Interviewer: The target is holo-[acyl-carrier-protein] synthase from Spirochaetota: MIFGIGTDIAEVCRFEKWVKNPDMFMRFFNSAEIMEGGNISARCQHYAVRFAAKEAFSKALGTGIAFDLKDVFITNEPGGKPVLNVQGTAKKLLEEKAGLGYNIHVSLSHEKEYALAFVIIETDIKTDAEENEGIWL

The starting nanobody, numbered sequentially, is: QVQLVESGGGLVQAGGSLRLSCAASRSISDLLIMGWYRQAPGKQRELVADILRNGDTKYADSVKGRFTIARDNAKNTAYLQMNSLKPEDTAVYYCNADPLYLSGPELWGQGTQVTVSS

This is the structural model for those sequences.
């Protein structure tokens, strides 16, 4: 069952000032998301789409950014498929809102000027009768 | 069009204090980052201080211990308290903000002059 859906678009060029001041990335990005090397355009796209993913997650959760941004981060499976990971304050908030039986789906896209992220939060919501009786089906 | 409106600049003697304010010209969505940059003649614009929506702050090394940034999220307003001012702090100070959900444009003020005389 879909708990929430979120999308976000970010202008890639807005990250140029952060590429030129790399300490800013450590304020918003998990260490797993830090890109070492690459040209300015590639680095801006990398961070723009990952920032868009954090914002899309906050919209899917329905809370806005009420958690540490470093607690929501993208990793890639072998072959490049993005995975949205949640830990710490973001995980606590997610469990509070969606329960323990959640799944998170993410799709990322970018071009030269824009980055887009799309997030779906699924949940295994028990019916009120099942939950009140303490029965799992 | 939404713009940032700065106030509080002016001429002050070395060792004095000023308080800058920055607010959106009308109500807008929450802002992720609010902050201050400054630019002295012939120099590059530099970050002075910023503050995230969650209260996390960053200061340039040259102003640590003398300047304090604060924000009122309900009003999307930031304040820069500048104490123990030095002639080296003379610059045009620009308010800067990034909207929540970076889908909107980055916002800049028009700048306010701060002049610190010896």
């Amino acid at each position: 069952m879909i708990f929430g859906i979120g999308t976000d678009i970010a202008e890639v060029c807005r990250f140029e000032k952060w590429v030129k001041n790399p300490d800013m990335f450590m304020r918003f990005f998990n260490s797993a998301e830090i890109m070492e090397g690459g040209n300015i355009s590639a680095r801006c796209q990398h961070y723009a789409v990952r920032f868009a993913a954090k914002e899309a997650f906050s919209k899917a959760l329905g809370t806005g950014i009420a958690f540490d941004l470093k607690d929501v981060f993208i990793t890639n499976e072998p072959g490049g498929k993005p995975v949205l990971n949640v830990q710490g304050t973001a995980k606590k908030l997610l469990e509070e809102k969606a329960g323990l039986g959640y799944n998170i789906h993410v799709s990322l896209s970018h071009e030269k000027e824009y980055a887009l992220a799309f997030v779906i939060i699924e949940t295994d919501i028990k019916t009120d009768a099942e939950e009140n009786e303490g029965i799992w089906l | 069009q939404v713009q940032l409106v700065e106030s509080g600049g002016g001429l002050v003697q070395a060792g004095g204090s000023l308080r800058l304010s920055c607010a959106a010209s009308r109500s807008i969505s929450d802002l992720l980052i609010m902050g201050w940059y400054r630019q002295a003649p012939g120099k590059q614009r530099e970050l002075v201080a910023d503050i995230l929506r969650n209260g996390d702050t960053k200061y340039a090394d040259s102003v640590k211990g003398r300047f304090t940034i604060a924000r009122d999220n309900a009003k999307n307003t930031a304040y820069l308290q500048m104490n123990s001012l030095k002639p080296e702090d003379t610059a045009v100070y620009y308010c800067n903000a990034d909207p929540l959900y970076l889908s909107g444009p980055e916002l800049w003020g028009q700048g306010t002059q701060v002049t610190v005389s010896s």

Designer: Every structure and binding change here is a computational prediction, not an observation.

Interviewer: Assuming Glu106→His were built in the nanobody's CDR3, would it beat the starting design?

Designer: Probably not; it is predicted to fall far short. Glu106 forms a salt bridge with the target's Lys17, and the variant has no reliable pose. Histidine lacks the negative charge that lysine seems to want. The start remains our template.

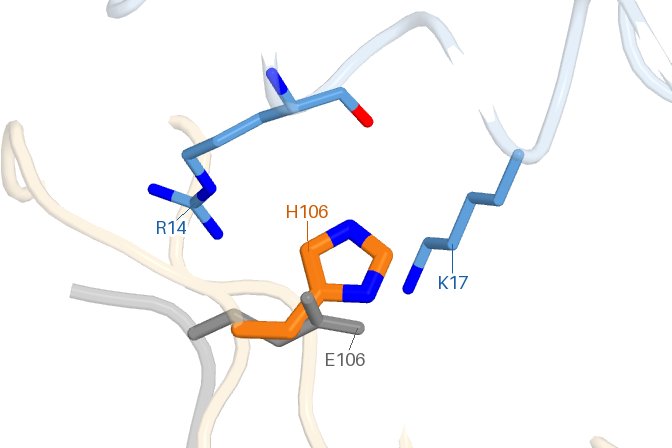
Glu106→His overlaid on the earlier pose near Arg14 and Lys17, with the old side chain gray, the new orange and target residues blue. The close-ups each come from a single predicted structure, whose polar contacts are dashed; the text goes by what most predictions agree on, which may be fewer bonds.

Interviewer: Is Leu52→Tyr in CDR2 with Pro105→Trp in CDR3 neutral for binding?

Designer: No, it is predicted to be very detrimental. Leu52 rests against the target's Arg27 and Phe28, while Pro105 only grazes its Arg14. No convincing complex emerges, and either bulky ring could be responsible.

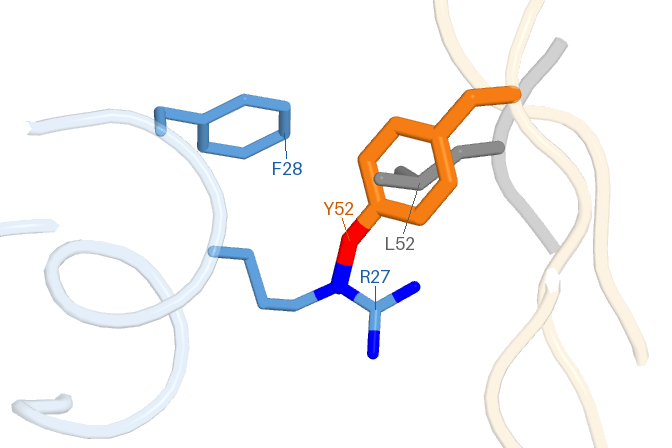
Leu52→Tyr beside target Arg27 and Phe28.

Interviewer: If we make Lys58→Asn in CDR2, do we lose affinity?

Designer: No, we are predicted to gain it, and this becomes the template. Lys58 lies against the target's Arg27, whereas asparagine hardly reaches it, plausibly relieving repulsion between positive charges. The binder's Tyr101 also gains a hydrogen bond to target Ser58, though its Leu102 stops packing against Arg14.

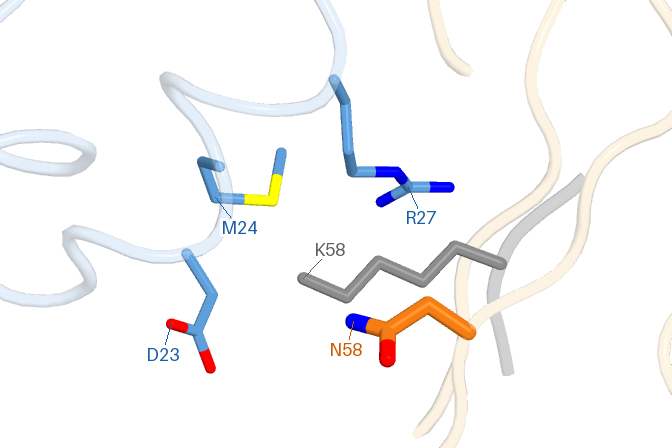
Lys58→Asn near target Asp23, Met24 and Arg27.

Interviewer: Would Leu100→Asn in CDR3 beat that template?

Designer: Probably not; it should bind far less well. Leu100 leans on Ile65 in a target loop, and the variant finds no dependable pose. A polar amide is presumably a poor partner for that hydrophobic side chain.

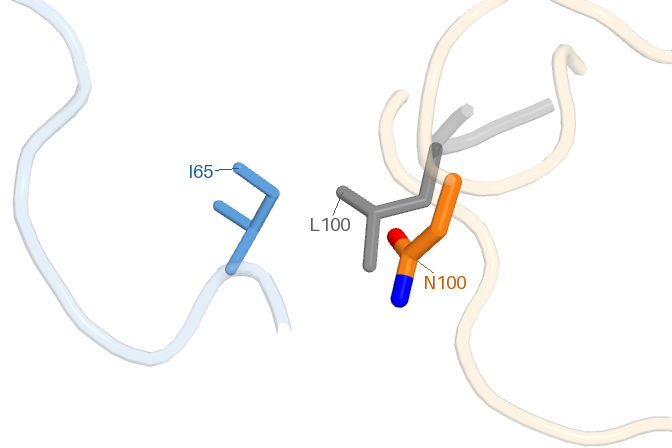
Leu100→Asn beside target Ile65.

Interviewer: Is Leu32→Phe in CDR1 with Asn96→Leu in CDR3 a neutral change?

Designer: No, the model finds it strongly harmful. Leu32 nestles against target Phe28 and Phe51, and Asn96 brushes Lys17. With the pose uncertain, either crowding among the rings or a hydrophobic group beside lysine could explain it.

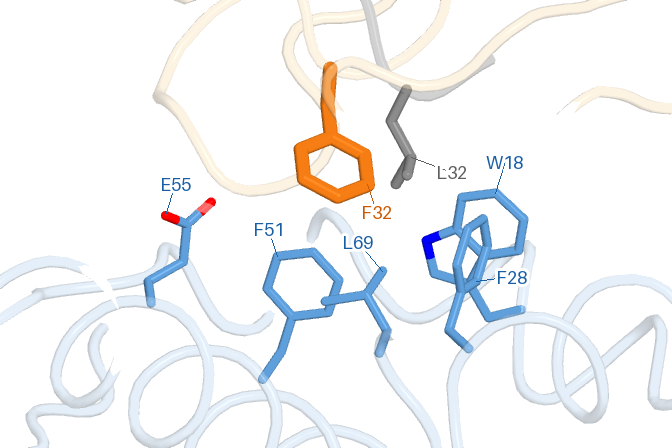
Leu32→Phe among target Trp18, Phe28 and Phe51.

Interviewer: With Leu52→Trp and Glu106→Asp, do we lose affinity?

Designer: Yes, predicted affinity falls steeply, and no clear pose survives. Tryptophan may be too large beside target Arg27 and Phe28. Aspartate keeps the charge but may lack the reach that lets Glu106 touch Arg14 and pair with Lys17.

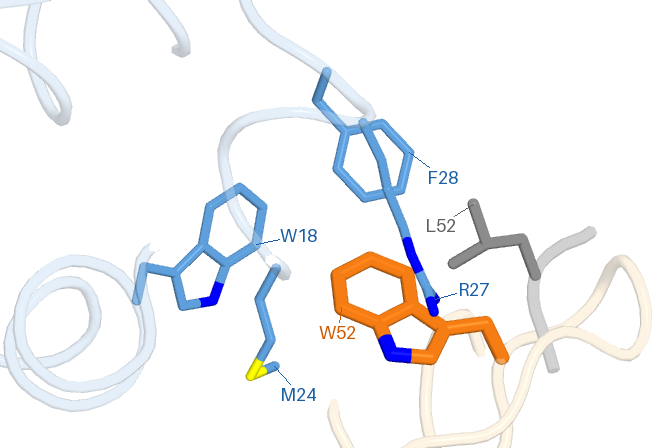
Leu52→Trp near target Trp18, Met24, Arg27 and Phe28.

Interviewer: Would a variant with Asp56→Gln in CDR2 and Tyr101→Val in CDR3 outdo the template?

Designer: Probably not; it is expected to fall short. Position 56 only skims target Arg27 either way. Tyr101 lies against the target's Glu55, Lys59 and Ile65 and hydrogen-bonds to its Ser58, while valine merely grazes Glu55. The binder's Leu102 also loses its backbone bond to Glu55. The missing tyrosine is the likelier cause, though it isn't tested alone.

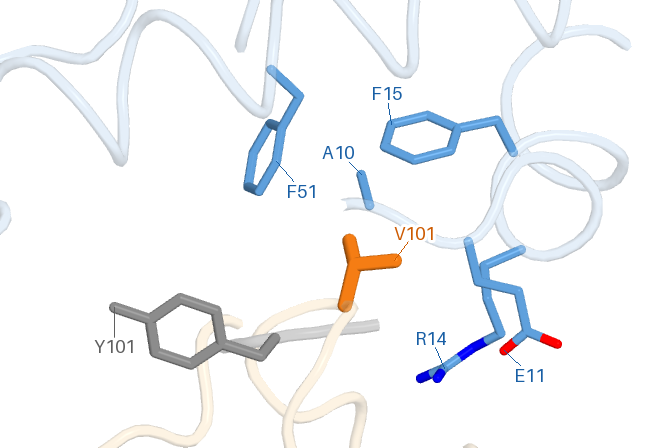
Tyr101→Val, with the old binder overlaid on the new pose, near target Glu11, Arg14, Phe15 and Phe51.

Interviewer: Is Arg53→Gln in CDR2 with Pro105→Ile neutral?

Designer: No, it is computed to be very damaging. Arg53 hydrogen-bonds to the backbone of target Ile65, which the shorter glutamine scarcely reaches. Ile105 gives up proline's faint contact with Arg14. The binder's Leu100 also leaves Ile65 and its Leu102 loses the Glu55 bond, suggesting that CDR3 is unsettled.

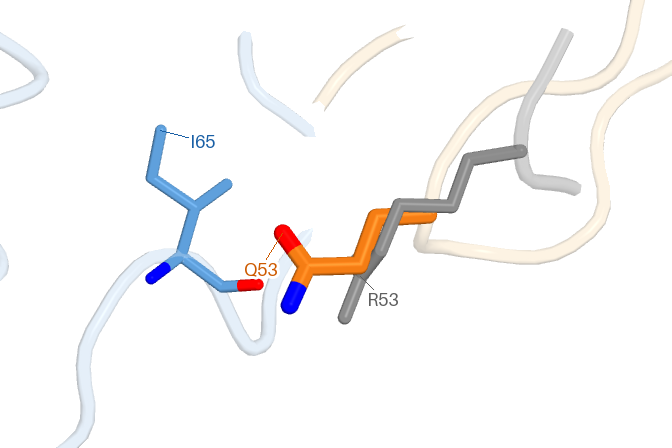
Arg53→Gln beside target Ile65.

Interviewer: If we make Asp50→Gly and Leu52→Asp in CDR2, does affinity drop?

Designer: No, predicted affinity rises, giving a new template. The salt bridge to target Arg27 moves from position 50 to 52, at the cost of leucine's contact with Phe28. Gly50 just brushes target Met24 and may leave room for a closer fit: the binder's Ile33 shifts from Trp18 to Met24, its Leu32 picks up Trp18, and its framework Leu47 meets Asn21. The two swaps share the credit.

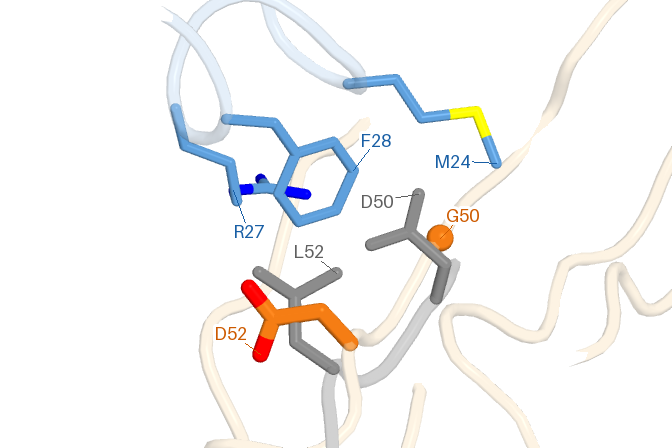
Asp50→Gly and Leu52→Asp near target Met24, Arg27 and Phe28.

Interviewer: Would Asp98→Met in CDR3 improve on that?

Designer: Probably not; the prediction is far worse, with no settled pose. Asp98 forms salt bridges with target Arg14 and Lys17 and touches Trp18. Uncharged methionine cannot replace that ionic pairing, which likely explains the loss.

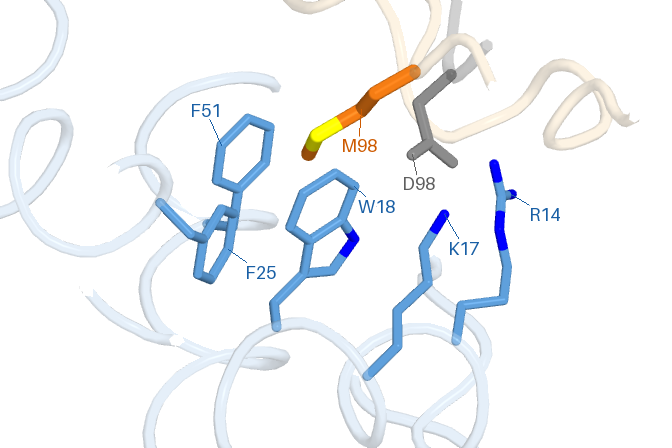
Asp98→Met near target Arg14, Lys17 and Trp18.

Interviewer: Is going back with Asp52→Leu and Asn58→Lys neutral?

Designer: No, it is predicted to hurt badly. Leu52 covers target Met24, Arg27 and Phe28 but cannot keep the salt bridge. Lys58 trades asparagine's hydrogen bond to Arg27 for a salt bridge with target Asp23, and the binder's Asp56 takes over pairing with Arg27. These contacts look reasonable and don't explain so large a drop.

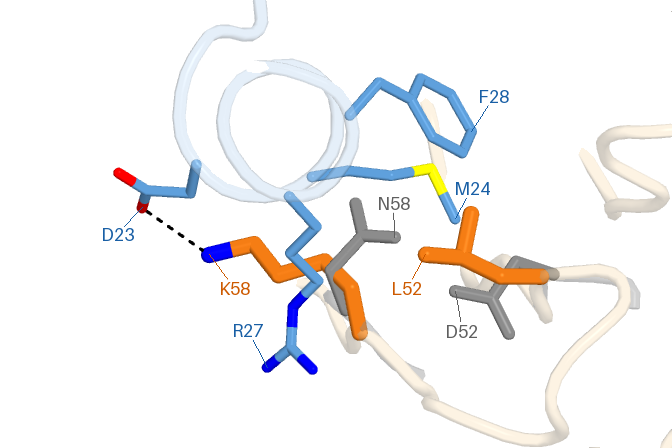
Asp52→Leu and Asn58→Lys near target Asp23, Met24, Arg27 and Phe28.

Interviewer: Do Leu32→Pro and Asp56→Ser cost us affinity?

Designer: Yes, a great deal of predicted affinity, and the pose becomes doubtful. Leu32 sits against target Trp18, Phe28 and Phe51, whereas Asp56 hardly touches Arg27. Proline, shorter and restrictive for the backbone, is my main suspect.

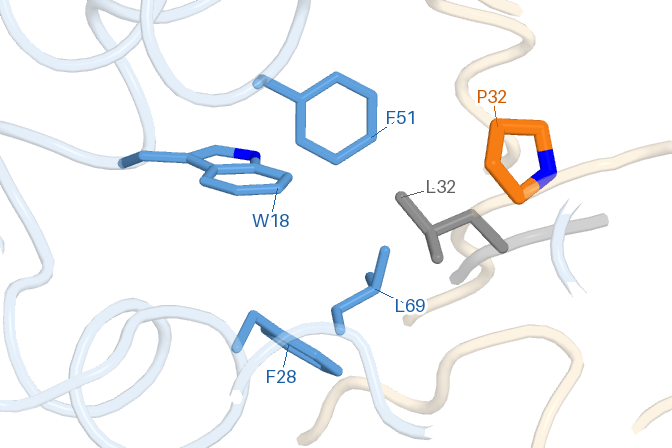
Leu32→Pro among target Trp18, Phe28 and Phe51.

Interviewer: Would Gly50→Leu with Asp98→Thr beat the template?

Designer: Probably not; it is modelled as weaker. Leu50 adds packing against target Met24 and Phe25, but the binder's Ile33 loses Met24 and its Asn58 loses the Arg27 bond. Thr98 forfeits both salt bridges and only grazes Lys17. The binder's Glu106 now pairs with Arg14, apparently without making up the loss.

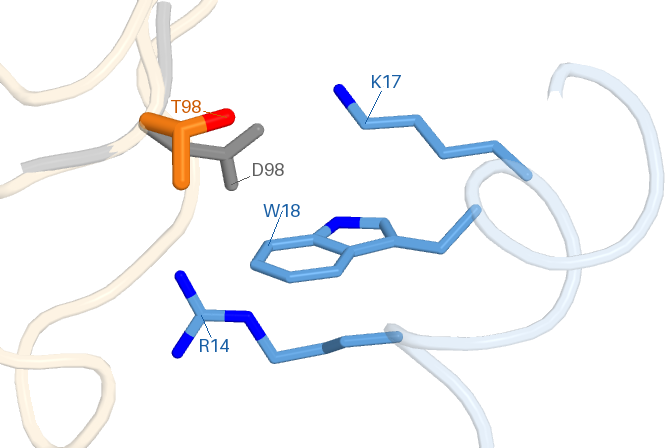
Asp98→Thr near target Arg14, Lys17 and Trp18.

Interviewer: Is Leu32→Met with Asp98→Trp neutral?

Designer: No, predicted binding suffers greatly, and the binder can't be placed reliably. Methionine preserves hydrophobicity beside the target's aromatic rings, but tryptophan replaces the charge facing Arg14 and Lys17 with bulk. That fits the other losses at position 98, without clearing methionine.

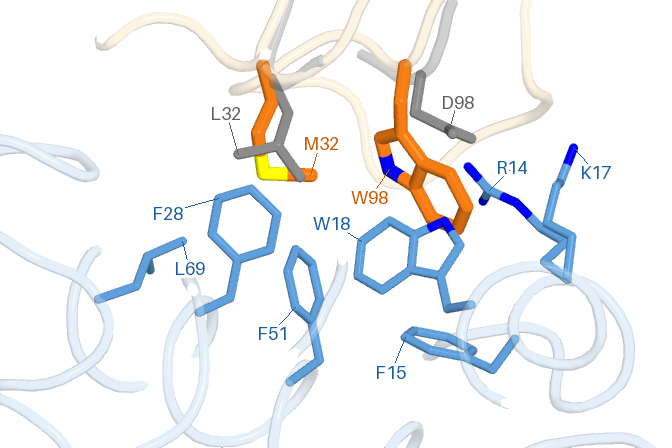
Leu32→Met and Asp98→Trp near target Arg14, Lys17, Trp18, Phe28 and Phe51.

Interviewer: If we make Asp52→Asn and Pro105→Gly, do we lose affinity?

Designer: Yes, computed affinity falls sharply, with no trustworthy pose. Asparagine keeps aspartate's shape but cannot form its salt bridge with target Arg27. Pro105 has little contact to lose, though glycine could loosen CDR3.

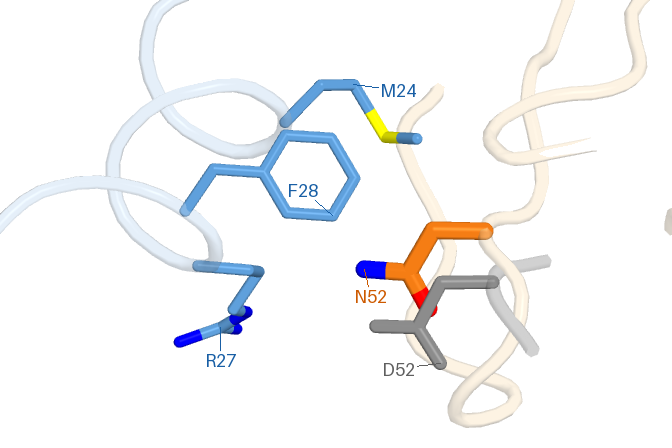
Asp52→Asn near target Met24, Arg27 and Phe28.

Interviewer: Would Asp52→Asn paired instead with Asp56→Thr beat the template?

Designer: Probably not; it is predicted to fall far behind, again without a clear pose. Both acids near target Arg27 disappear. Since Asp56 makes only glancing contact and both variants share Asn52, the lost salt bridge is the simplest explanation.

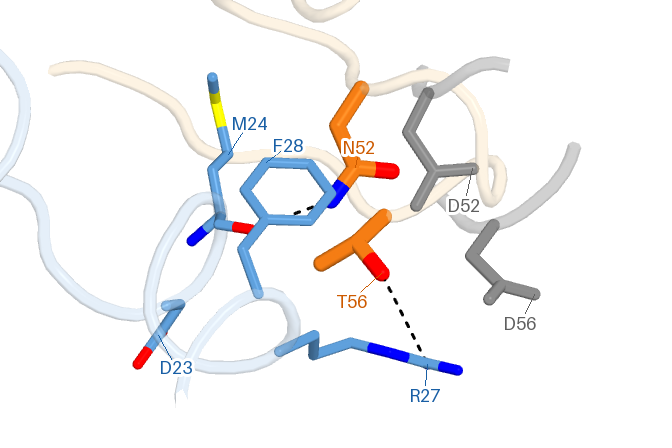
Asp52→Asn and Asp56→Thr near target Asp23, Met24, Arg27 and Phe28.

Interviewer: Is Leu32→Ile with Asn96→His neutral?

Designer: No, the model rates it much worse and offers no firm pose. Isoleucine branches nearer the backbone and may fit target Trp18, Phe28 and Phe51 poorly. Histidine may disrupt the hydrogen bond Asn96 makes here with Lys17. Either could matter.

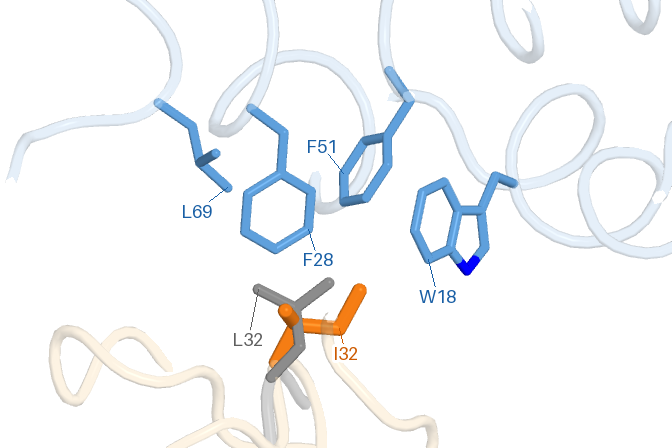
Leu32→Ile among target Trp18, Phe28 and Phe51.

Interviewer: With Ser29→Asp and Leu31→Phe in CDR1, do we lose affinity?

Designer: No, we gain a lot of predicted affinity, and this becomes the template. Neither position holds a steady target contact before or after, so the effect may come through loop shape. The binder's Ile33 gains Phe25, its framework Tyr37 meets Lys17, and its Leu102 packs against Arg14 again. Meanwhile Asp98 loses its Arg14 salt bridge, Asn58 its Arg27 bond, and Asp52 its packing against Arg27, though that salt bridge remains. The contacts don't fully explain the gain.

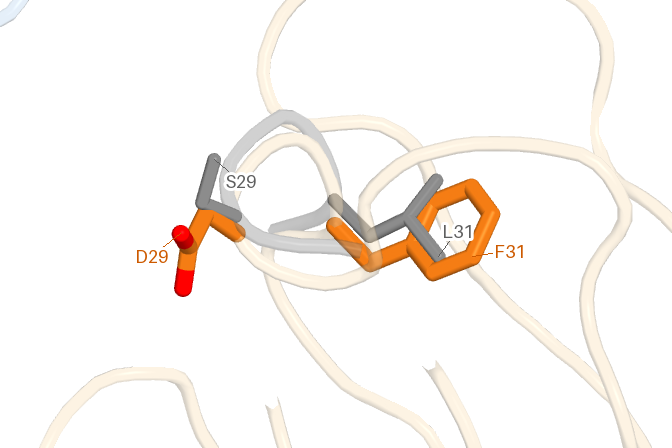
Ser29→Asp and Leu31→Phe, with no target residue close enough to draw.

Interviewer: Which design comes out best overall?

Designer: That one, carrying Ser29→Asp, Leu31→Phe, Asp50→Gly, Leu52→Asp and Lys58→Asn. It has a confidently modelled interface and is predicted to bind far better than the start.

Its sequence is: QVQLVESGGGLVQAGGSLRLSCAASRSIDDFLIMGWYRQAPGKQRELVAGIDRNGDTNYADSVKGRFTIARDNAKNTAYLQMNSLKPEDTAVYYCNADPLYLSGPELWGQGTQVTVSS

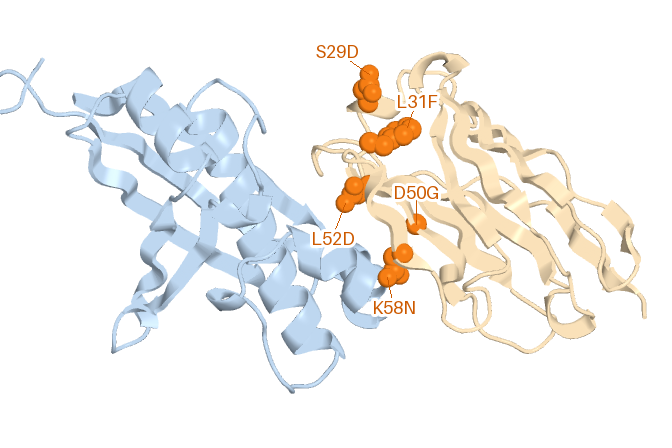
The final complex, target pale blue and binder pale orange, with side chains that differ from the start as orange spheres.

Interviewer: So what does this target want from a binder?

Designer: The predictions favor acids facing its positive helical residues: the binder's Asp98 and Glu106 at Lys17, supported by Asn96, and its Asp52 at Arg27, with a small residue at 50 and a neutral asparagine at 58.

They also favor well-fitted hydrophobic side chains. The binder's Leu32 and Ile33 cover the patch formed by Trp18, Met24, Phe25, Phe28 and Phe51. Its Leu100 and Tyr101 hold the Ile65 loop, and its Leu102 rests against Phe15 and Phe51. Backbone hydrogen bonds from binder positions 102 and 104 anchor Arg14, with 102 also reaching Glu55.

The predictions argue against neutralizing those acids or making position 100 polar. Large rings at 52, a small residue at 101, and replacements for Leu32, Arg53 or Pro105 also fare poorly, though only ever in paired swaps. CDR1 positions just outside the interface are worth exploring, with Asp29 and Phe31 favored together.